Student: The target is precorrin-6Y C5,15-methyltransferase (decarboxylating)/precorrin-6A/cobalt-precorrin-6A reductase from Eubacterium pyruvativorans.

Target sequence: MKITVFSGTTEGRIVSCILAEEGHEVTVSVVSGYGRETQGTMPGIRVLTGPKLPGEVRRLLAGQDLLIDATHPYAAHITETLRQVTKELGIPYRRLLRPAGKLPEGLSEGMGEEAGEICFAGSAAEAAALLNGTEGNILLTTGSKELHAYRGIPRERLMVRVLPSGKALESCERENIPHRNIIAMQGPFREELNRALIHQFQIRWLVTKDGGSAGGFEEKIRAARSSGCGIIVIRRPEDRGLSMESILKEVRKGIE

Starting minibinder sequence: MTAEEFVKLVKEYPKPGTIIVIRDKDGERLLISPPPESIDDLIEFGKKKNYEVEIISLKDVKED

A model of the two together, with the target as the first chain:
């Protein structure tokens, strides 16, 4: 089969390799040069780099037998484009997502009531509502795009970790985040750095997205647990996909 | 947080050795650990806001 994988996740890299080993003609699309290097090279895999406009997506998918969308759960724009274009072309679309994030052992099983308490929220707005009933400082690790959701929370409580860019800093200023509360750094963030930030800012609540193990999620959880922090995990309940095993079974059986 | 404390944090992430310090009109510091491709964008941000921008090369800060 001629299979295109829009990647950016570990699952996308692994599934593309398995499909190529099984004799399929595989094209992998990644956004960045870093993503290209992480994908590597393998016989039977063609790698394309860079963001794709809808017209480019149409040209890429013309004549393909299957699209696997293995982009990050929070890449909603490209997922919408892929769903639209595959529907227009009549090409099968499959969303590859790992199961909802697995927490480190001891957080969801065998954990004491007070150590590493975890609350799940369906949105930034819901996370903010949970935090309104709490005291102490909050470390937001969810980027700058949803800062407006926290407007009801005193600014002195909010420490915000953002990409070191003018756009992210302007978002922080628009939401009246004090400059001393802005942590403008690029990852990856090891557990030790997360722990140091928690200590430095006396953080009581860490807010994170469920991006799985490849997104540094476990490092944040372990740092918060070891520091006695409460944890709020933002998880979008409507973002459903298939496991790698389910997709591979379907391909082996024959799509359609 | 102090610039010294921030330098210690950045050194645990072996990204490019540059720190940008932006001071607003009240003297409050914004501490930034940028990748190289973002430096011009951040200088522009500081100039647009009429903030004072200082660039510190961490390659010149070794053997602490």
């Amino acid at each position: 089969m001629k299979i295109t994988v829009f990647s950016g996740t570990t699952e996308g890299r692994i599934v593309s390799c398995i499909l190529a080993e099984e004799g399929h003609e595989v094209t992998v699309s990644v956004v960045s040069g870093y993503g290209r290097e992480t994908q590597g090279t393998m016989p039977g895999i063609r790698v394309l780099t860079g963001p794709k406009l809808p017209g480019e997506v149409r040209r890429l998918l013309a004549g393909q037998d299957l699209l696997i969308d293995a982009t990050h759960p929070y890449a909603a724009h490209i997922t919408e484009t892929l769903r639209q274009v595959t529907k227009e072309l009549g090409i099968p679309y499959r969303r590859l997502l790992r199961p909802a994030g697995k927490l480190p052992e001891g957080l969801s099983e065998g954990m004491g009531e007070e150590a590493g308490e975890i609350c799940f929220a369906g949105s930034a707005a819901e996370a903010a509502a949970l935090l309104n009933g709490t005291e102490g400082n909050i470390l937001l690790t969810t980027g700058s795009k949803e800062l407006h959701a926290y407007r009801g929370i005193p600014r002195e409580r909010l420490m915000v970790r953002v990409l070191p860019s003018g756009k992210a800093l302007e978002s922080c200023e628009r939401e009246n985040i004090p400059h001393r509360n802005i942590i403008a750094m690029q990852g990856p963030f090891r557990e030790e750095l997360n722990r140091a930030l928690i200590h430095q800012f006396q953080i009581r609540w860490l807010v994170t997205k469920d991006g799985g193990s490849a997104g540094g999620f476990e490092e944040k959880i372990r740092a918060a647990r070891s520091s006695g922090c409460g944890i709020i995990v933002i998880r979008r309940p409507e973002d459903r996909g298939l496991s790698m095993e389910s997709i591979l079974k379907e391909v082996r059986k024959g799509i359609e | 947080m102090t610039a010294e404390e921030f330098v210690k944090l950045v050194k645990e992430y072996p990204k490019p050795g540059t720190i940008i310090v932006i001071r607003d009109k009240d003297g409050e510091r914004l501490l930034i650990s940028p990748p190289p491709e973002s430096i011009d964008d951040l200088i522009e941000f500081g100039k647009k806001k009429n903030y004072e921008v200082e660039i510190i090369s961490l390659k010149d800060v070794k053997e602490d």

All structures and binding effects here are computed predictions, not laboratory measurements.

What does the binder mutation S33N do?

Tutor: Predicted binding is about the same, so the starting design remains the baseline. Ser33, in the binder's second strand, makes a backbone-to-backbone hydrogen bond with target Ala184, which asparagine preserves. Binder Tyr13, Lys15 and Pro34 pick up contacts with target Glu192, Pro188 and Pro164, respectively, without a clear benefit.

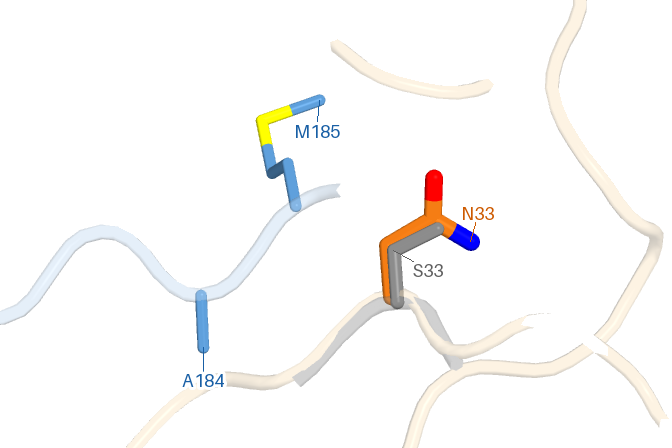
S33N beside target Ala184 and Met185, with the old side chain gray, the new one orange and target residues blue. Each close-up shows one of several predicted models, with close polar atoms joined by dashes; the description keeps to bonds found in a majority of the models.

Student: What about L30I, on the same strand?

Tutor: It is predicted to weaken binding greatly. Binder Leu30 rests against target Leu169, His179 and Ile182, whereas isoleucine misses Leu169. Branching closer to the backbone probably reduces its reach. Binder Glu28 and Pro35 also lose packing, although Leu9 gains some.

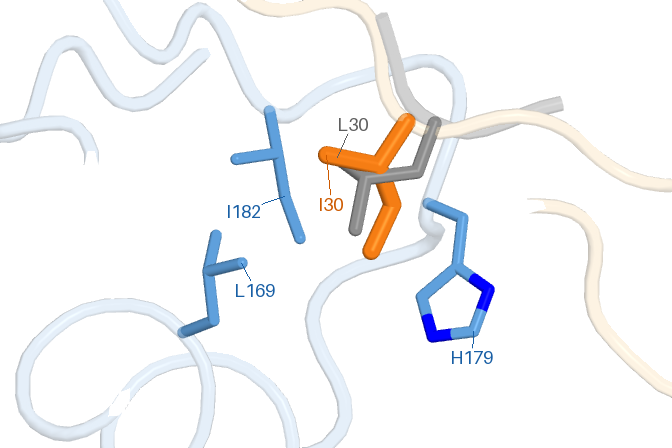
L30I with target Leu169, His179 and Ile182.

Student: How does P16H fare?

Tutor: This variant is predicted to strengthen binding and becomes the baseline. Pro16, in a binder loop, has no consistent target contact, while histidine grazes target Gln186. Binder Ser33 also gains packing against target Met185. A longer, polar side chain may suit the glutamine, though removing proline could also let the loop adjust.

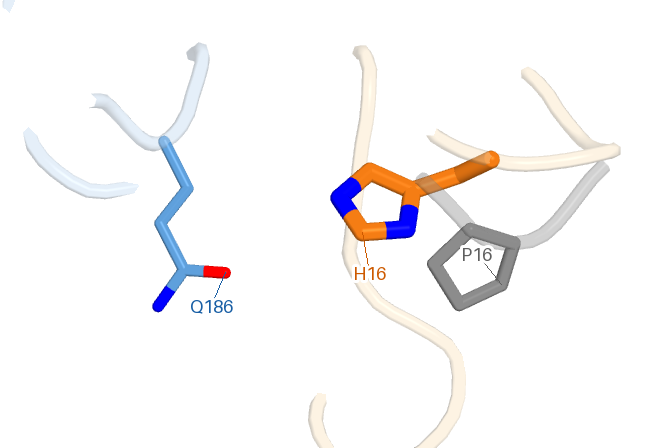
P16H with target Gln186.

Student: And P34Y?

Tutor: Binding is predicted to weaken sharply. Pro34, in the loop after the binder's second strand, only brushes target Pro164, and tyrosine brushes both that residue and target Gln186. These contacts don't explain the loss; perhaps the loop needs proline's rigidity.

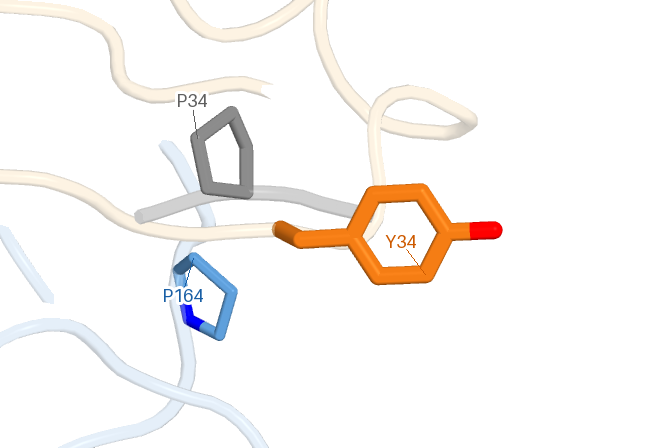
P34Y with target Pro164.

Student: What does S33N do with His16 in the binder?

Tutor: Now it is predicted to strengthen binding, so the baseline carries both P16H and S33N. Asparagine keeps the backbone bond to target Ala184 and gives up serine's packing against target Met185, while binder Pro34 settles against target Pro164. That last contact also appears with S33N alone, so it can't fully explain the gain. The mutation's value seems to depend on the rest of the sequence.

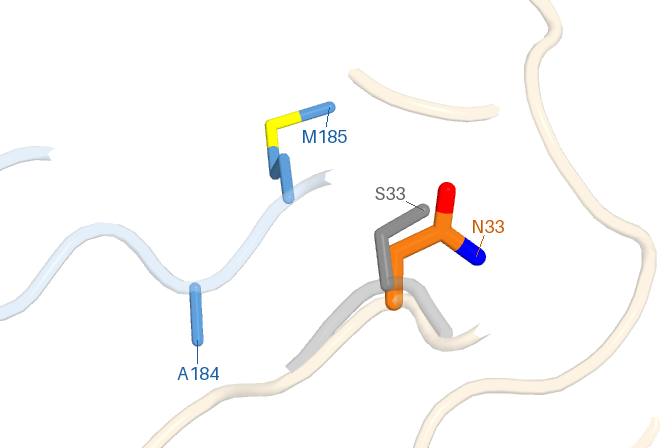
S33N in the His16 binder, with target Ala184 and Met185.

Student: What happens with S38A, in the binder's second helix?

Tutor: It is predicted to weaken binding substantially. Both side chains only skim target Pro164, but the binder shifts on the target. Its Met1, Leu9 and Tyr13 lose packing against target Gln200, Leu193 and Glu192, respectively, and find other partners. Serine's hydroxyl can stabilize the start of a helix, so its role may be structural.

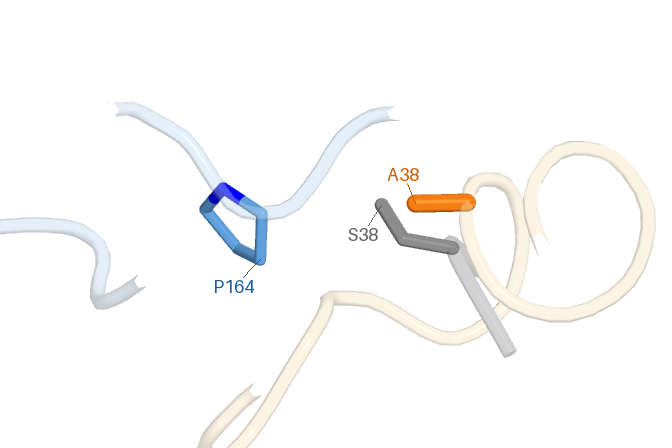
S38A with target Pro164.

Student: How does H16Q compare with the baseline?

Tutor: Glutamine is predicted to weaken binding. In the current baseline, binder His16 hydrogen-bonds to target Gln186, and its replacement makes only a glancing contact. Polarity alone seems insufficient: the ring may present a bonding atom more precisely than a flexible amide does.

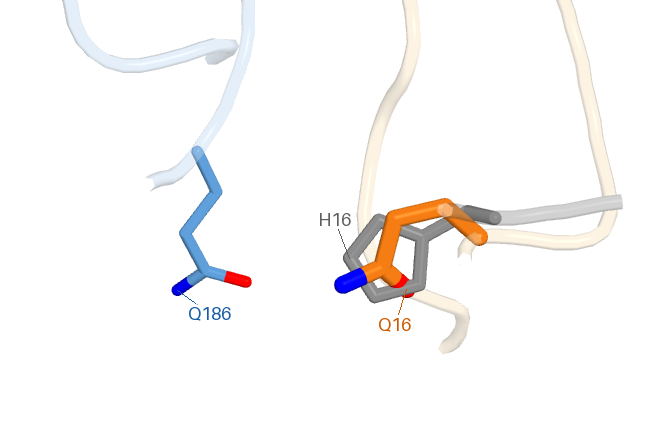
H16Q with target Gln186.

Student: What about I32F, in the binder's second strand?

Tutor: That is predicted to weaken binding greatly. Phenylalanine retains isoleucine's contacts with target Pro164 and Ala184 and adds target Leu169. However, binder Leu30 loses that same leucine, binder Asn33 loses its backbone bond to Ala184, and binder Tyr51 stops packing against target Glu173. The larger ring probably crowds its neighbors out of position.

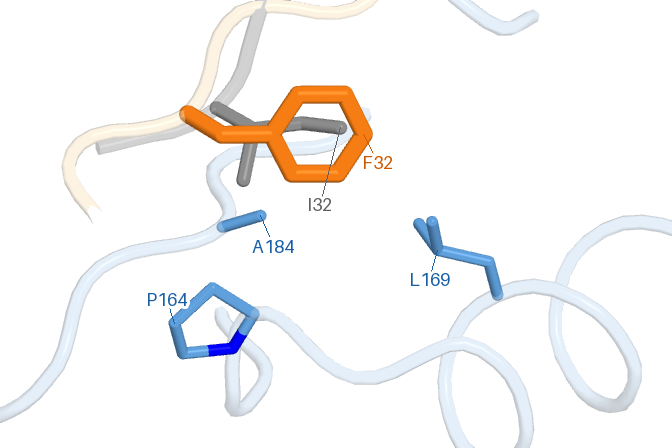
I32F with target Pro164, Leu169 and Ala184.

Student: What does K15P do?

Tutor: Binding is predicted to weaken. Binder Lys15, in a loop, hydrogen-bonds to the backbone of target Pro188. Proline cannot donate a hydrogen bond and lies against target Met185 instead, while binder Pro35 loses its packing with target Gln186. The new nonpolar contact apparently fails to compensate.

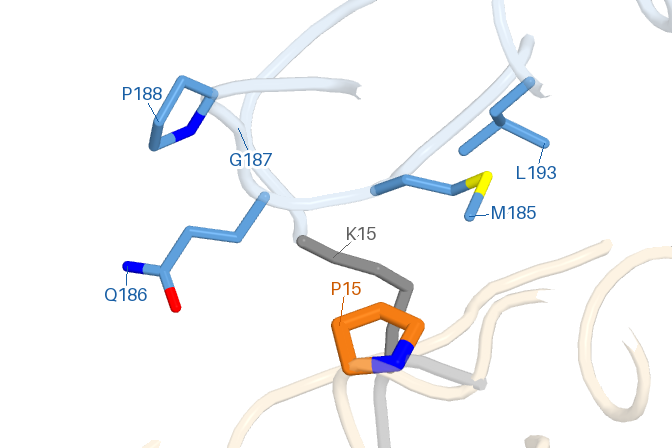
K15P with target Met185, Gln186, Gly187, Pro188 and Leu193.

Student: And L9R, in the binder's first helix?

Tutor: This mutation is predicted to weaken binding by a wide margin. Leucine sits against target Leu193, whereas arginine meets target Ala196. The bond from binder Lys15 to target Pro188 disappears, as does binder Pro35's packing. A long, charged side chain likely fits this nonpolar patch poorly.

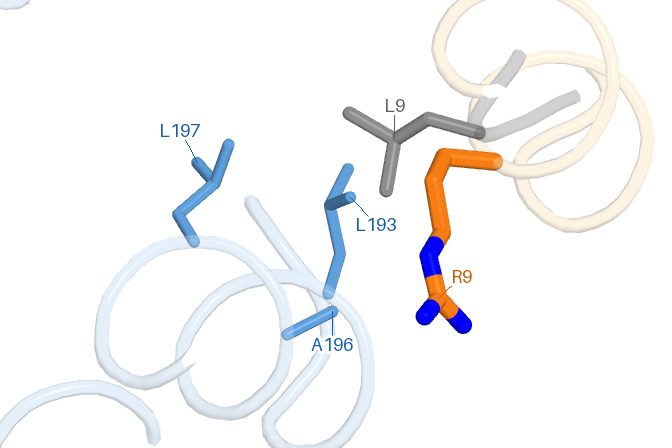
L9R with target Leu193, Ala196 and Leu197.

Student: What is the effect of F6L, in the same helix?

Tutor: It is predicted to weaken binding severely. Binder Phe6 leans on target Met185, but leucine holds no lasting target contact, and binder Pro35 again loses its packing. Although hydrophobic, leucine seems too small to replace the aromatic ring.

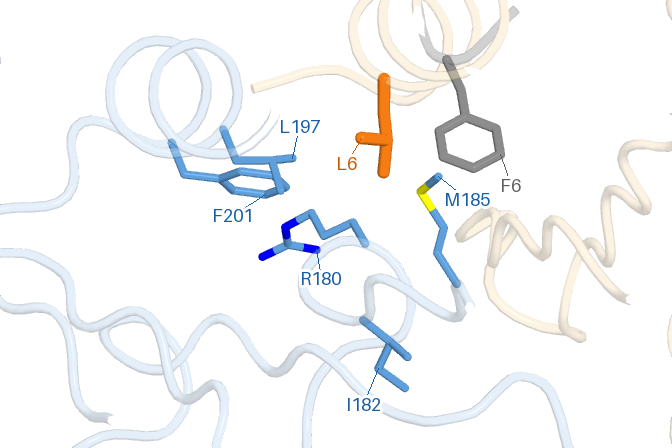
F6L with target Arg180, Ile182, Met185, Leu197 and Phe201.

Student: How about F45R, in the binder's second helix?

Tutor: Binding is predicted to weaken greatly. Binder Phe45 covers Gly166, Leu169, Glu170 and Glu173 along a target helix. Arginine might seem a match for those glutamates, but the variant cannot be placed reliably on the target, so its contacts are unknown. Losing the ring's broad surface is a plausible cause.

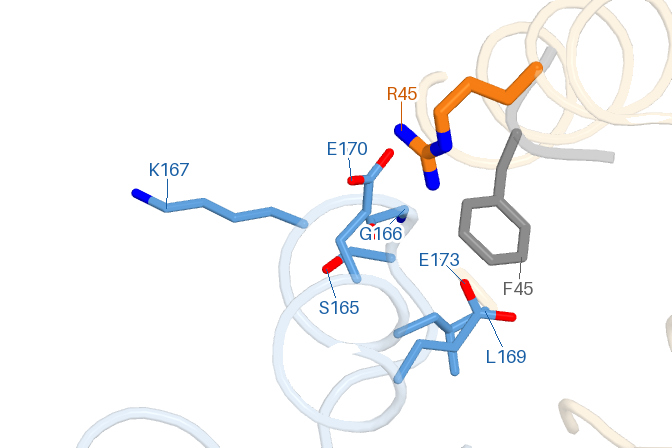
F45R overlaid on the baseline's pose, with target residues including Gly166, Leu169, Edited-site neighbors Glu170 and Glu173.

Student: What does E5Q change?

Tutor: Predicted binding is essentially unchanged, and the baseline stays. Glu5, in the binder's first helix, hydrogen-bonds to target Gln200, which glutamine only grazes. That suggests the bond contributes little, perhaps because water can satisfy these polar groups equally well.

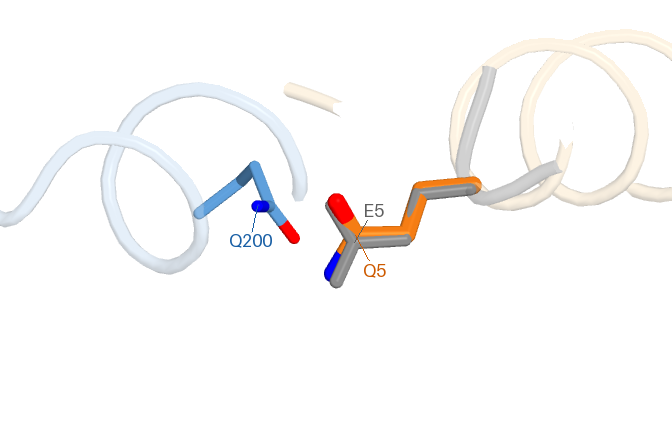
E5Q with target Gln200.

Student: And F45Q?

Tutor: It is predicted to weaken binding sharply. As with arginine, no dependable bound arrangement emerges. Since a neutral polar replacement also fares badly, the likely problem is the missing phenylalanine, whose flat face can cover target Gly166 and the carbon portions of nearby side chains.

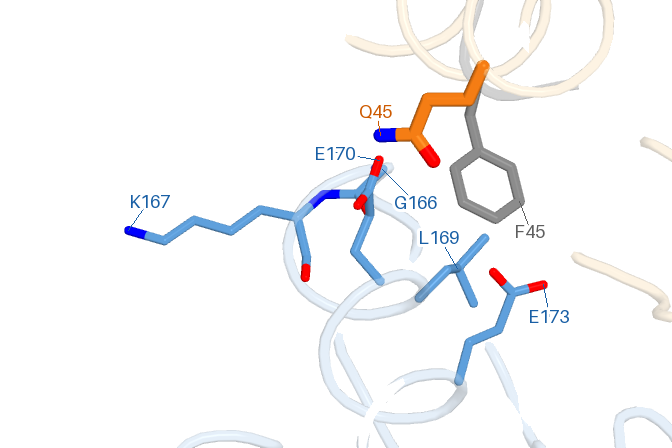
F45Q overlaid on the baseline's pose, with target Gly166, Lys167, Leu169, Glu170 and Glu173.

Student: How does K15R fare?

Tutor: It is predicted to leave binding about level, so the binder keeps lysine. Arginine trades the hydrogen bond to target Pro188's backbone for bonds to the backbone of target Gln186 and Gly187. Together with K15P, this suggests that a long donor reaching this target loop matters more than its exact partner.

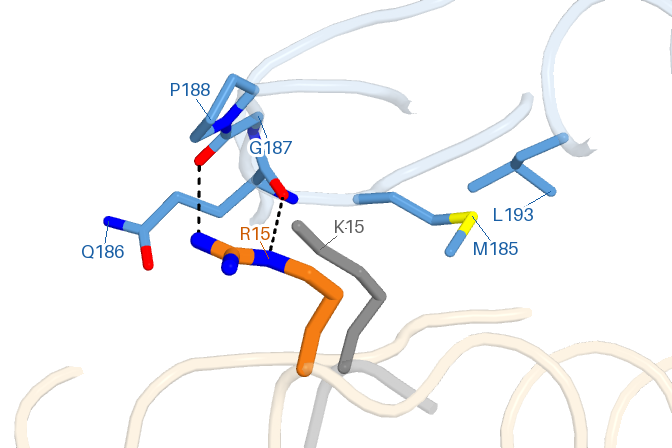
K15R with target Met185, Gln186, Gly187, Pro188 and Leu193.

Student: What about V7I?

Tutor: No appreciable change in binding is predicted, and the mutation is not carried forward. Neither side chain at this position in the binder's first helix consistently reaches the target, so the extra carbon presumably adds nothing to the interface.

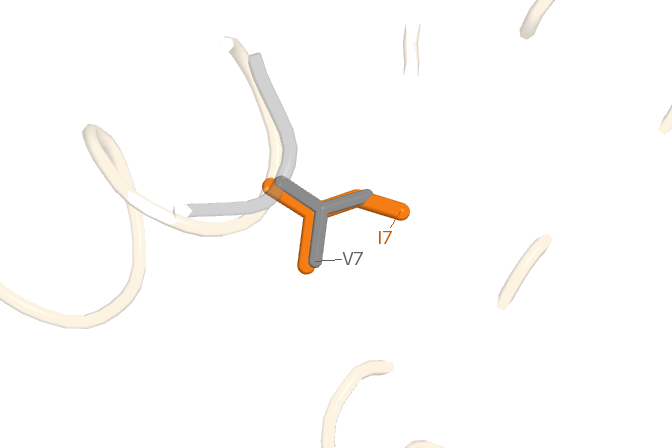
V7I, with no target residue close enough to be drawn.

Student: Which design is best overall?

Tutor: The variant combining P16H and S33N. Together they are predicted to strengthen binding greatly over the start, with a confidently modelled interface.

Final sequence: MTAEEFVKLVKEYPKHGTIIVIRDKDGERLLINPPPESIDDLIEFGKKKNYEVEIISLKDVKED

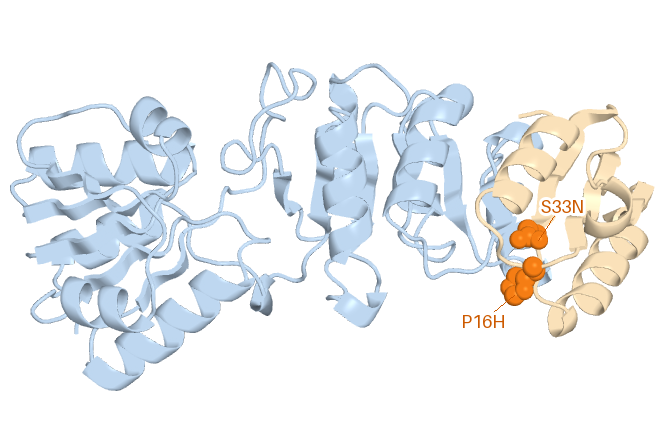
The whole final complex, with the target pale blue, the binder pale orange and the P16H and S33N side chains as orange spheres.

Student: So what does this target want from a binder?

Tutor: The predictions favor closely fitted hydrophobic side chains: binder Phe45 across the target helix from Gly166 to Glu173, binder Phe6 on target Met185, and binder Leu9 on target Leu193. In the binder's second strand, they favor the particular shapes of Leu30 and Ile32, alongside the backbone bond from position 33 to target Ala184.

Facing the target loop from Gln186 to Pro188, they favor hydrogen-bonding groups, with lysine or arginine at binder position 15 and histidine at 16. Once that histidine is present, asparagine is preferred to serine at 33. Binder positions 5 and 7 tolerate the conservative mutations tried.

The predictions argue against polar replacements at binder positions 9 and 45, a smaller side chain at 6, altered branching at 30 and extra bulk at 32. They also favor keeping binder Pro34 and Ser38, whose modest contacts seem to understate their importance.